The starting design is a nanobody of 122 residues, modelled against a DinI-like family protein from Erwinia. It lay across a strand of the target, the loop that follows and the helix beyond, using all three of its CDR loops. Everything here, from the contacts to the verdicts on binding, was computed from predicted structures; nothing was measured at the bench.

Target sequence: MLLDVTINKESGLGKEKLQAFEAELHRQVIAVFPATKISVHESIESGFEMAGFTLESDRHALTRILQTTMQTFQIPY
Starting nanobody sequence: QVQLQESGGGLVQAGGSLRLSCAVSGSISSFVEMDWYRQAPGKQRELVASLSNILVTYYADSVKGRFTITRDNAKNTVYLQMNSLKPEDTAVYYCHASKDWSLDKDSDNHYWGQGTQVTVSS

A model of the two together, with the target as the first chain:
């Protein structure tokens, strides 16, 4: 199972804040979905893709975790 | 009062491309998720692609790498770009949108389009 997170470069995150966001996201996701591989990187566009989550309720839970973590780090989407 | 209206279906040869559109008669920002489903004759309806209000995407394994879901907030429209089409992609494609995270697709906060036929000839 995969979660690929792309953060918009215009969000103004420094390297340290981006690393802290990735660490917290990993901690939160692994607590619920332990086998998930997580990738976080920056680009000119934001985007998030999940793969291998066949249950709709799991996809909804993961989306809420991502949304909450982004709000905590004040990352726009 | 919200209506979803699909367009862009048709007949295409294998290896071809189509772009489906789903126009929303209200604000697209009011939905937590928008999806494309498809149903082939004699089969159950299946999820093809999903796009959440925070731009999280999911694709069925059978279409991953070939199909792309996007949205245009200014036009209140969701798209499904379908490339490298196969005869197995032949189905009626339905746009779906929800205002909550309920799994009940028939509840008051869930909306369906009428469907558009996609036929892929070999």
């Amino acid at each position: 199972m995969l979660l690929d997170v792309t953060i918009n470069k215009e969000s103004g995150l420094g390297k340290e804040k981006l690393q802290a966001f990735e660490a917290e996201l990993h901690r939160q996701v692994i607590a619920v979905f332990p086998a998930t591989k997580i990738s976080v990187h920056e680009s000119i566009e934001s985007g998030f893709e999940m793969a291998g989550f066949t249950l709709e309720s799991d996809r909804h839970a993961l989306t809420r975790i991502l949304q909450t973590t982004m709000q905590t780090f004040q990352i726009p989407y | 009062q919200v209506q979803l209206q699909e367009s862009g279906g048709g007949l295409v040869q294998a290896g071809g491309s189509l772009r489906l559109s789903c126009a929303v008669s209200g604000s697209i920002s009011s939905f937590v998720e928008m999806d494309w489903y498809r149903q082939a004759p004699g089969k159950q309806r299946e999820l093809v692609a999903s796009l959440s209000n925070i731009l999280v995407t999911y694709y069925a394994d059978s279409v991953k790498g070939r199909f792309t879901i996007t949205r245009d907030n200014a036009k209140n429209t969701v798209y499904l770009q379908m490339n490298s089409l196969k005869p197995e992609d032949t189905a009626v494609y339905y746009c779906h949108a929800s205002k909550d995270w309920s799994l009940d697709k028939d509840s008051d906060n869930h909306y369906w389009g009428q469907g558009t036929q996609v036929t892929v000839s070999s």

CDR2 did most of the work. The binder's L55 and T57 paired backbone to backbone with the target's strand, L55 at F48 and T57 at F48 and M50. V56 packed against the same two residues, Y59 against E49, and Y58 against M50, F53 and R59. I54 reached a greasy patch formed by T63, L66, Q67 and Y77. In CDR3, W101 lay over the helix at H60, T63 and R64, while L103 and K105 both met E56, the lysine through a salt bridge. E33 in CDR1 also sat near E56, an uneasy pairing of two negative charges. This design was the first template.

### Mutant 1: T57G

T57 sits in CDR2. Besides its backbone pairing with the target's F48 and M50, its side chain hydrogen-bonded to the backbone of F48. Glycine has no side chain to offer. The complex formed by the target and the binder bearing T57G is predicted to be much looser than with the template, which was kept. The model gave no reliable placement for G57, so there are no new contacts to read. Loss of the side-chain hydrogen bond, along with glycine's extra flexibility, probably contributed.

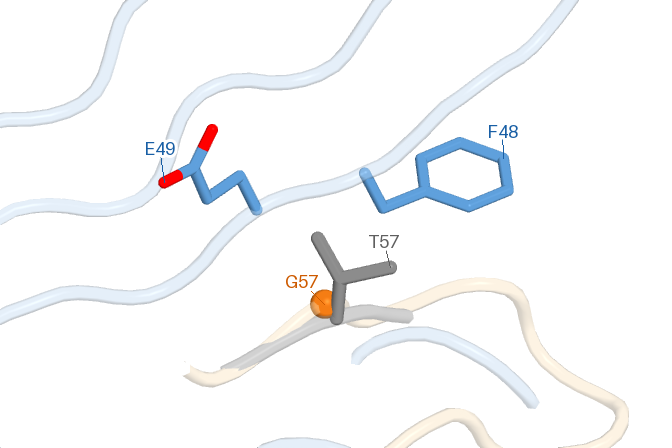
Close-up of T57G laid onto the earlier design's pose, with the old side chain in gray, the new one in orange and the target's F48 and E49 in blue. Throughout, dashed lines are the polar contacts of just the one model drawn; the text counts only contacts that most of the models share.

### Mutant 2: I54L and L103M

Two greasy residues were exchanged for greasy relatives. I54 in CDR2 packed on the target's T63, L66, Q67 and Y77; L103 in CDR3 packed on E56. Predicted consequence of I54L with L103M: weakened binding, and the template stayed. L54 kept only Q67 and Y77, whereas M103 held E56 and added S57. The shrunken contact at position 54 is the likelier cause, though the pair was never separated.

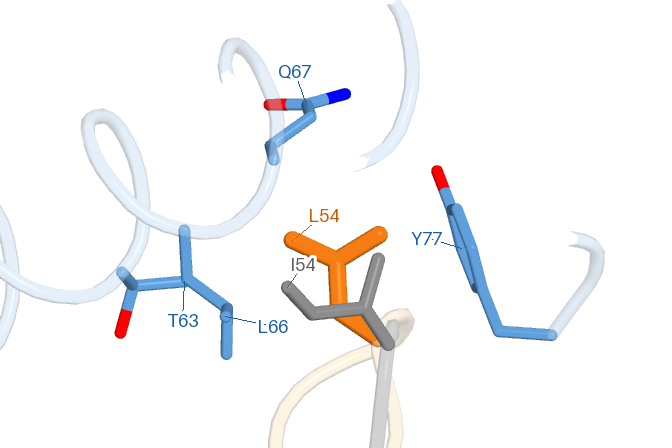
Close-up of I54L with the target's T63, L66, Q67 and Y77.

### Mutant 3: T57K and L103W

Here T57, paired with the target's strand at F48 and M50, became lysine, and L103, resting on E56, became tryptophan. Introducing T57K and L103W together into the binder was predicted to decrease its affinity for the target, so the template did not change. K57 kept the backbone pairing but not the side-chain hydrogen bond to F48. W103 only grazed E56. Elsewhere, L55 lost its backbone bond to F48 and V56 its packing on M50, while E33 gained a hydrogen bond to H60. The bulky tryptophan may have fitted poorly, but this mutant alone cannot say which mutation mattered.

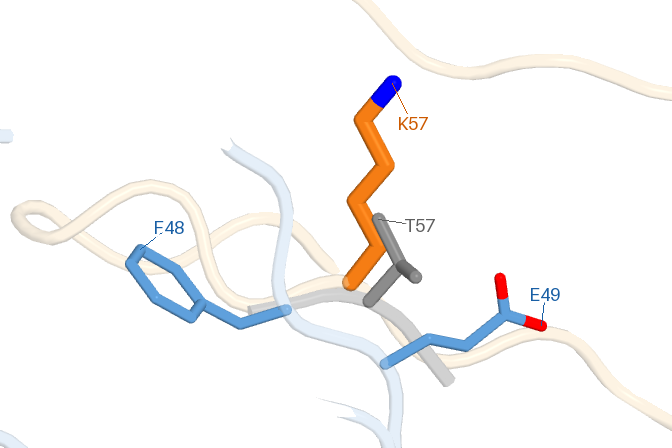
Close-up of T57K, from the mutant that also carried L103W, with the target's F48 and E49.

### Mutant 4: E33Y

E33 in CDR1 lay close to the target's E56, like charge facing like charge. Tyrosine removes that charge and brings an aromatic ring. Predicted affinity class for E33Y: compromised, with the template retained. Y33 packed on H60, but L55 lost its backbone hydrogen bond to F48. The larger side chain may have shifted the binder slightly, costing more than relief from the repulsion returned.

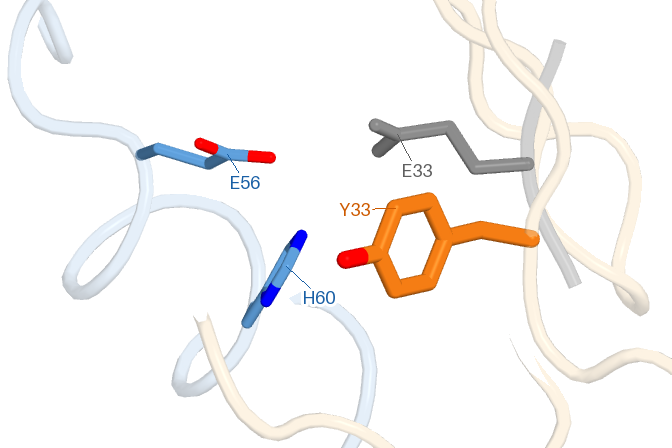
Close-up of E33Y with the target's E56 and H60.

### Mutant 5: L103V

L103 in CDR3 packed on the target's E56. Valine is also greasy, only shorter. The complex formed by the target and the binder bearing L103V is likely no different from that with the template, by prediction, and the template was left alone. V103 touched both E56 and S57. E33 gained a hydrogen bond to H60, while the binder's D35 came near E56, adding another pair of like charges. These small gains and costs may simply have offset one another.

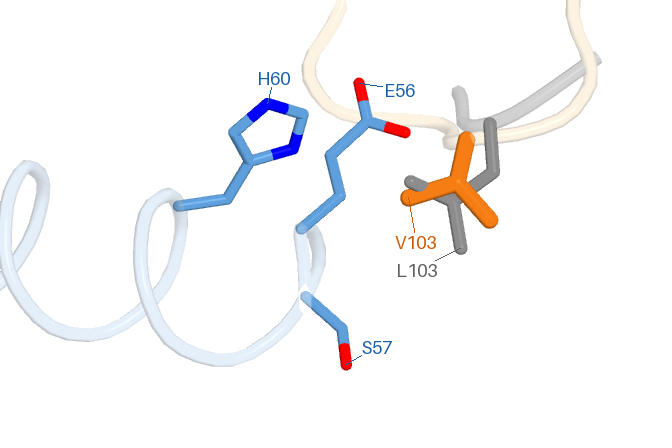
Close-up of L103V with the target's E56, S57 and H60.

### Mutant 6: L55F

L55, in CDR2, met the target through a backbone hydrogen bond to F48; its side chain had no notable contact. Phenylalanine puts a large aromatic ring there. Predicted consequence of L55F: preserved binding, with no change of template. The backbone bond disappeared, and F55 merely skimmed F48 and Y77. The added greasy surface apparently found little to pack against.

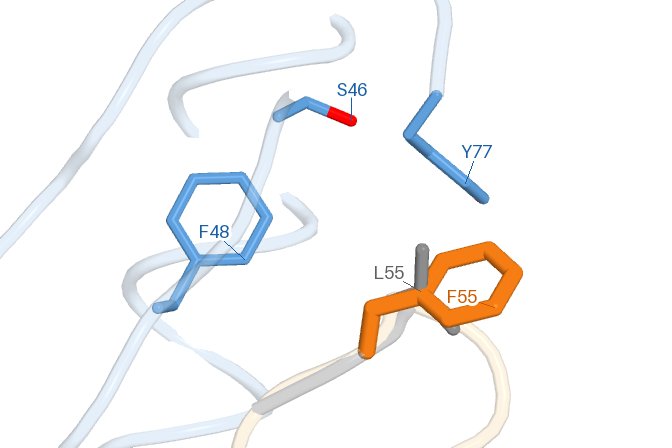
Close-up of L55F with the target's S46, F48 and Y77.

### Mutant 7: T57K

This was the lysine seen in the third mutant, now with L103 left in place. T57 again started with its backbone pairing to the target's F48 and M50 and its side-chain hydrogen bond to F48. Introducing T57K into the binder was predicted to increase its affinity for the target, and this mutant became the new template. K57 kept the backbone pairing, though its own side-chain bond and L55's backbone bond to F48 were both gone. No listed contact accounts for the gain; a positive charge near the target's acidic E49 may help. Set beside the third mutant, this result suggests that L103W was the costly half of that pair.

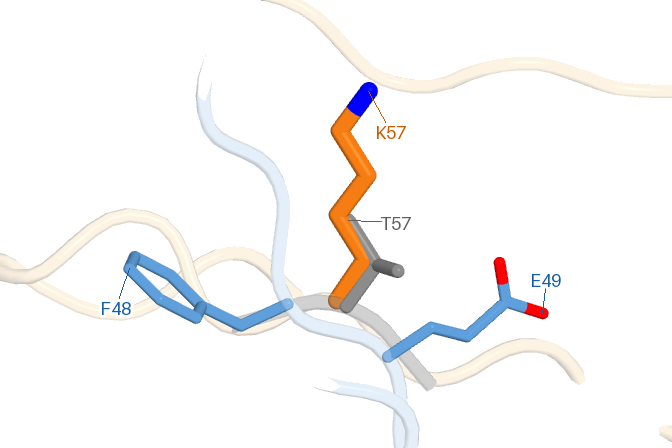
Close-up of T57K with the target's F48 and E49.

### Mutant 8: K105R

K105 in CDR3 formed a salt bridge with the target's E56. Arginine carries the same positive charge on a larger, differently shaped head. Predicted affinity class for K105R: badly compromised, and the K57 template stayed. R105 still formed the salt bridge to E56, so the contacts do not explain the size of the loss. Arginine's bulk may suit this spot less well.

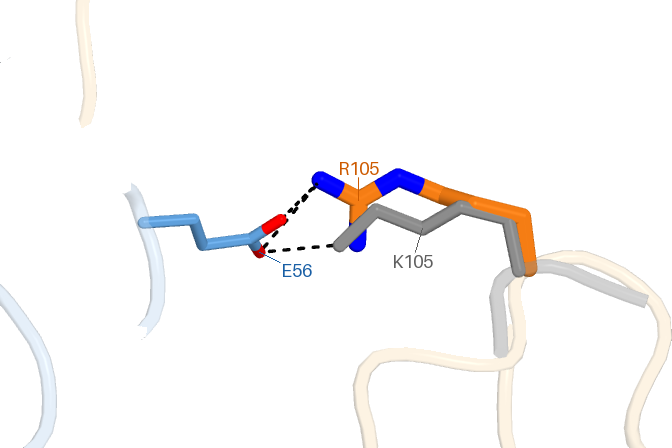
Close-up of K105R with the target's E56.

### Mutant 9: L55G

In the K57 template, L55 only brushed the target's F48. Glycine removes its side chain altogether. The complex formed by the target and the binder bearing L55G is likely tighter than with the template, according to the prediction, and this mutant took over as template. G55 still just brushed F48, so the contacts do not reveal the source of the gain. They do suggest that the leucine side chain had been contributing little, which agrees with the neutral result for phenylalanine.

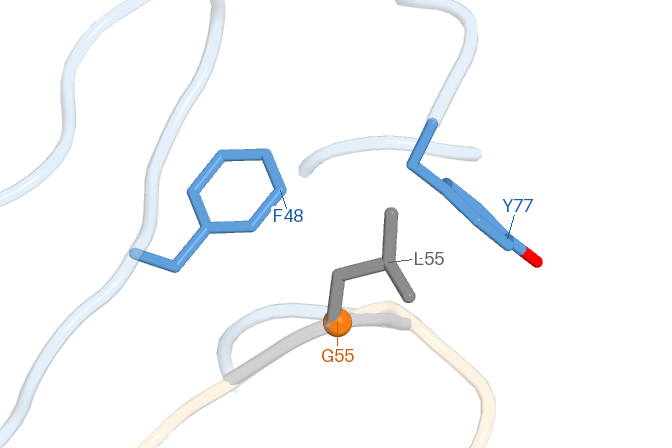
Close-up of L55G with the target's F48 and Y77.

### Mutant 10: V56Y

V56, a compact CDR2 residue, packed on the target's F48 and M50. Tyrosine is much larger and carries a hydroxyl. Predicted consequence of V56Y: severely weakened binding, with the template unchanged. Y56 actually touched more, reaching F48, E49, M50 and R59; I54 also gained F48, and E33 a hydrogen bond to H60. But K57 lost its backbone pairing with F48 and M50, and Y58 lost its packing on M50. The likely reason is size: the ring won contacts of its own while disturbing its neighbors.

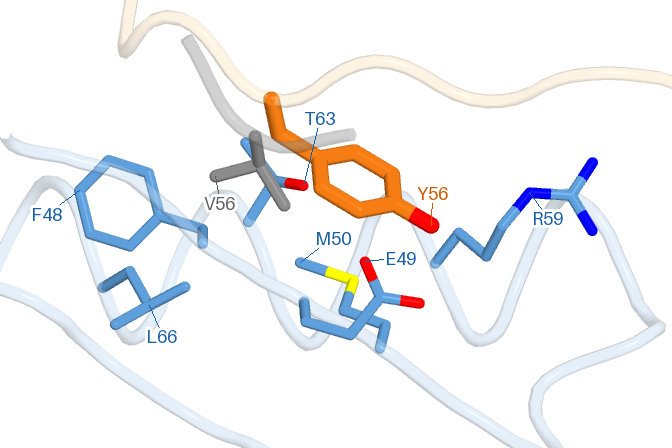
Close-up of V56Y with the target's F48, E49, M50, R59, T63 and L66.

### Mutant 11: Y59W

Y59 in CDR2 packed on the target's E49. Tryptophan is also aromatic, but larger and without tyrosine's hydroxyl. Introducing Y59W into the binder was predicted to decrease its affinity for the target sharply, and the template was retained. W59 still packed on E49, and E33 even gained a hydrogen bond to H60. The contacts therefore leave the loss unexplained; the extra bulk is one possibility.

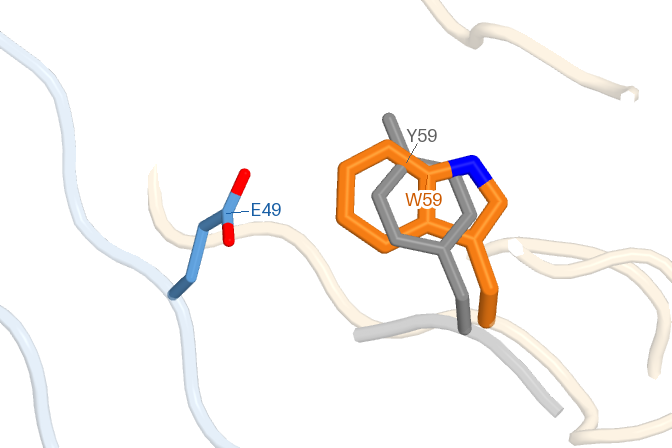
Close-up of Y59W with the target's E49.

### Mutant 12: E33D and W101E

In CDR1, E33, near the target's E56, was shortened to aspartate. In CDR3, W101, which packed on H60, T63 and R64 and made a backbone hydrogen bond to H60, became glutamate. Predicted affinity class for the pair E33D and W101E: improved, making this mutant the new template. D33 stayed near E56 but now hydrogen-bonded to H60. E101 gave up the packing on T63 and R64, kept contact with H60, and formed a salt bridge with R64. That pairing of opposite charges is a plausible source of the gain, although the two mutations were not tested apart.

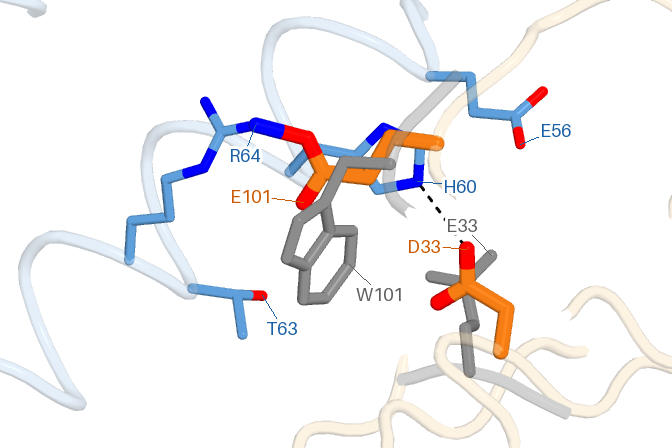
Close-up of W101E and E33D with the target's E56, H60, T63 and R64.

### Mutant 13: Y58M

Y58 in CDR2 packed on the target's M50, F53 and R59, spanning strand, loop and helix. Methionine is greasy and flexible but not aromatic. The complex formed by the target and the binder bearing Y58M is predicted to be far looser than with the template, which stayed in place. M58 kept all three contacts and added A51. Across the interface, however, E101 lost H60 and its salt bridge to R64, and L103 lost E56. V32 moved onto H60, S52 onto T63, and D35 close to E56. Without the aromatic ring, the binder seems to have settled differently.

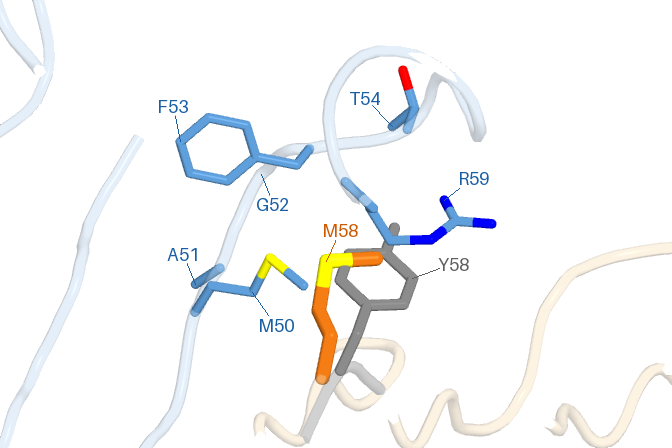
Close-up of Y58M with the target's M50, A51, G52, F53, T54 and R59.

### Mutant 14: Y58D and L103W

Y58, packed on the target's M50, F53 and R59, became a small, charged aspartate, while L103, resting on E56, became tryptophan. Predicted consequence of Y58D with L103W: severely weakened binding, and the template remained. Neither new residue could be placed with confidence. A negative charge is a poor replacement for an aromatic ring beside M50 and F53, but the share owed to each mutation is unknown.

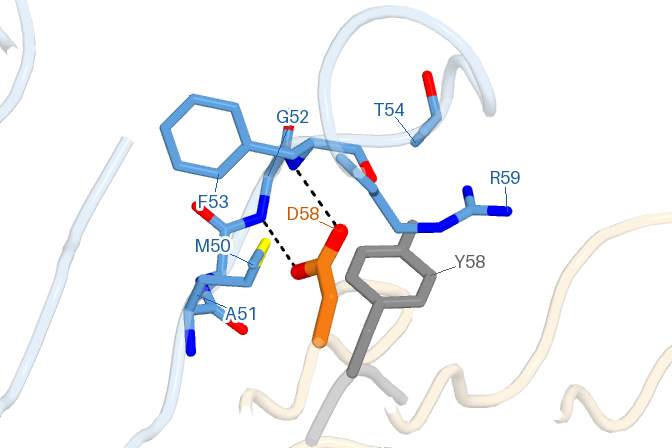
Close-up of Y58D with the target's M50, A51, G52, F53, T54 and R59.

### Mutant 15: Y58S and L103F

The same two positions changed again, Y58 to a small polar serine and L103 to phenylalanine, from the same starting contacts. Introducing Y58S and L103F into the binder was predicted to decrease its affinity for the target greatly, so the template stood. S58 hydrogen-bonded to the backbone of M50, but its packing was gone, and F103 held no lasting contact. E101 lost H60 and R64, and K105 lost its salt bridge to E56. V32 reached H60, V56 reached E49, and D35 drew near E56. Serine is probably too small to replace the ring, though F103 may share the blame.

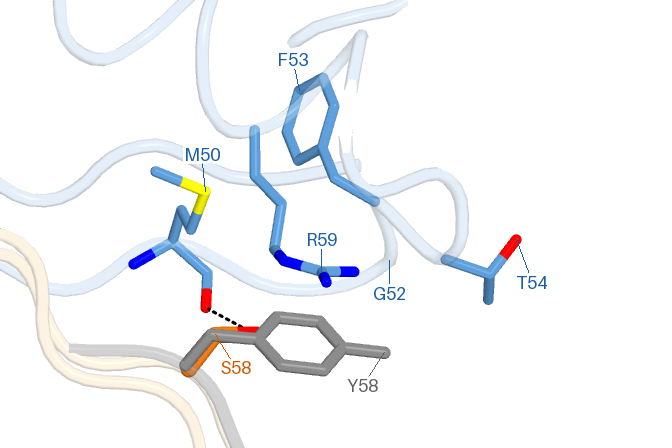
Close-up of Y58S with the target's M50, G52, F53, T54 and R59.

### Mutant 16: D33N and I54S

D33, near the target's E56 and hydrogen-bonded to H60, became the uncharged asparagine. I54, packed on T63, L66, Q67 and Y77, became serine. Predicted affinity class for D33N with I54S: badly compromised, and the template was kept. Neither residue had a reliable placement. Putting a small polar serine against a greasy patch is the likelier problem, but the two effects cannot be separated.

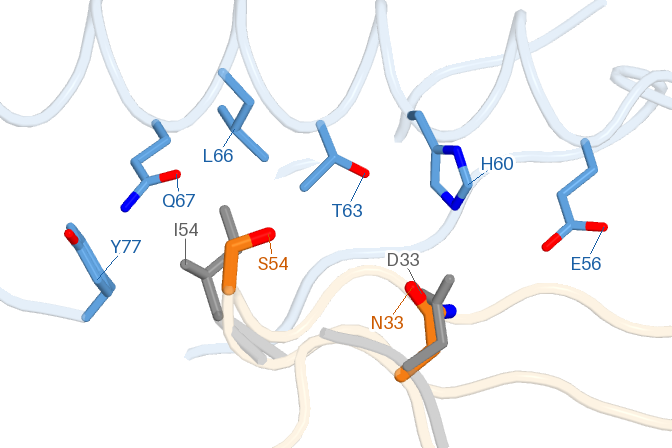
Close-up of I54S and D33N laid onto the earlier design's pose, with the target's E56, H60, T63, L66, Q67 and Y77.

### The design that came through

The best design was the twelfth mutant, which differs from the starting nanobody by E33D, L55G, T57K and W101E. It is predicted to bind far more tightly than the start, through an interface modelled with confidence.

Final nanobody sequence: QVQLQESGGGLVQAGGSLRLSCAVSGSISSFVDMDWYRQAPGKQRELVASLSNIGVKYYADSVKGRFTITRDNAKNTVYLQMNSLKPEDTAVYYCHASKDESLDKDSDNHYWGQGTQVTVSS

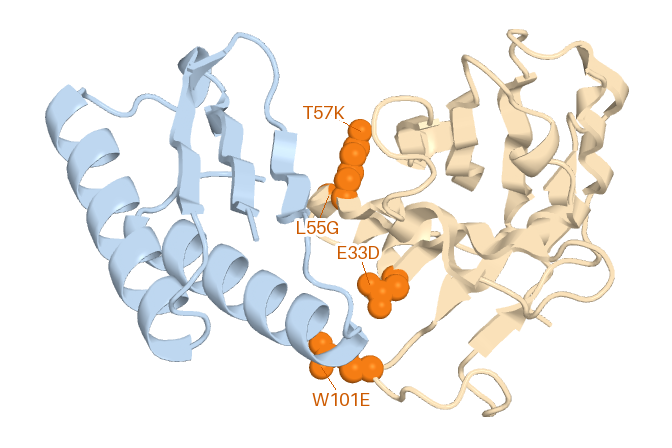
The whole final complex, with the target in pale blue, the binder in pale orange and the side chains that differ from the start as orange spheres.

### What this target wants from a binder

The predictions favor a CDR2 that stays paired with the target's strand at F48 and M50. Position 57 should keep that pairing; lysine was favored there and glycine strongly disfavored. Position 56 wants something compact and greasy like valine, since tyrosine disrupted its surroundings. Position 58 wants tyrosine's aromatic ring against M50, F53 and R59: methionine failed alone, and aspartate and serine failed in company. Tyrosine is also the safer choice at 59, where tryptophan was costly for reasons the contacts do not show. Position 55 needs no large side chain, and glycine served best.

At the patch formed by T63, L66, Q67 and Y77, isoleucine at 54 looks worth keeping, though both replacements came with a second mutation. At 103, leucine or valine was tolerated, while larger side chains appeared only in weaker pairs.

Charge matters along the helix. Lysine at 105 suits E56, and arginine was no substitute despite keeping the salt bridge. Glutamate at 101 can pair with R64, and aspartate at 33 can bond to H60, but their benefit was seen only together. The main things to avoid are bulk at 56, loss of the ring at 58, and the assumption that an unchanged contact means unchanged binding.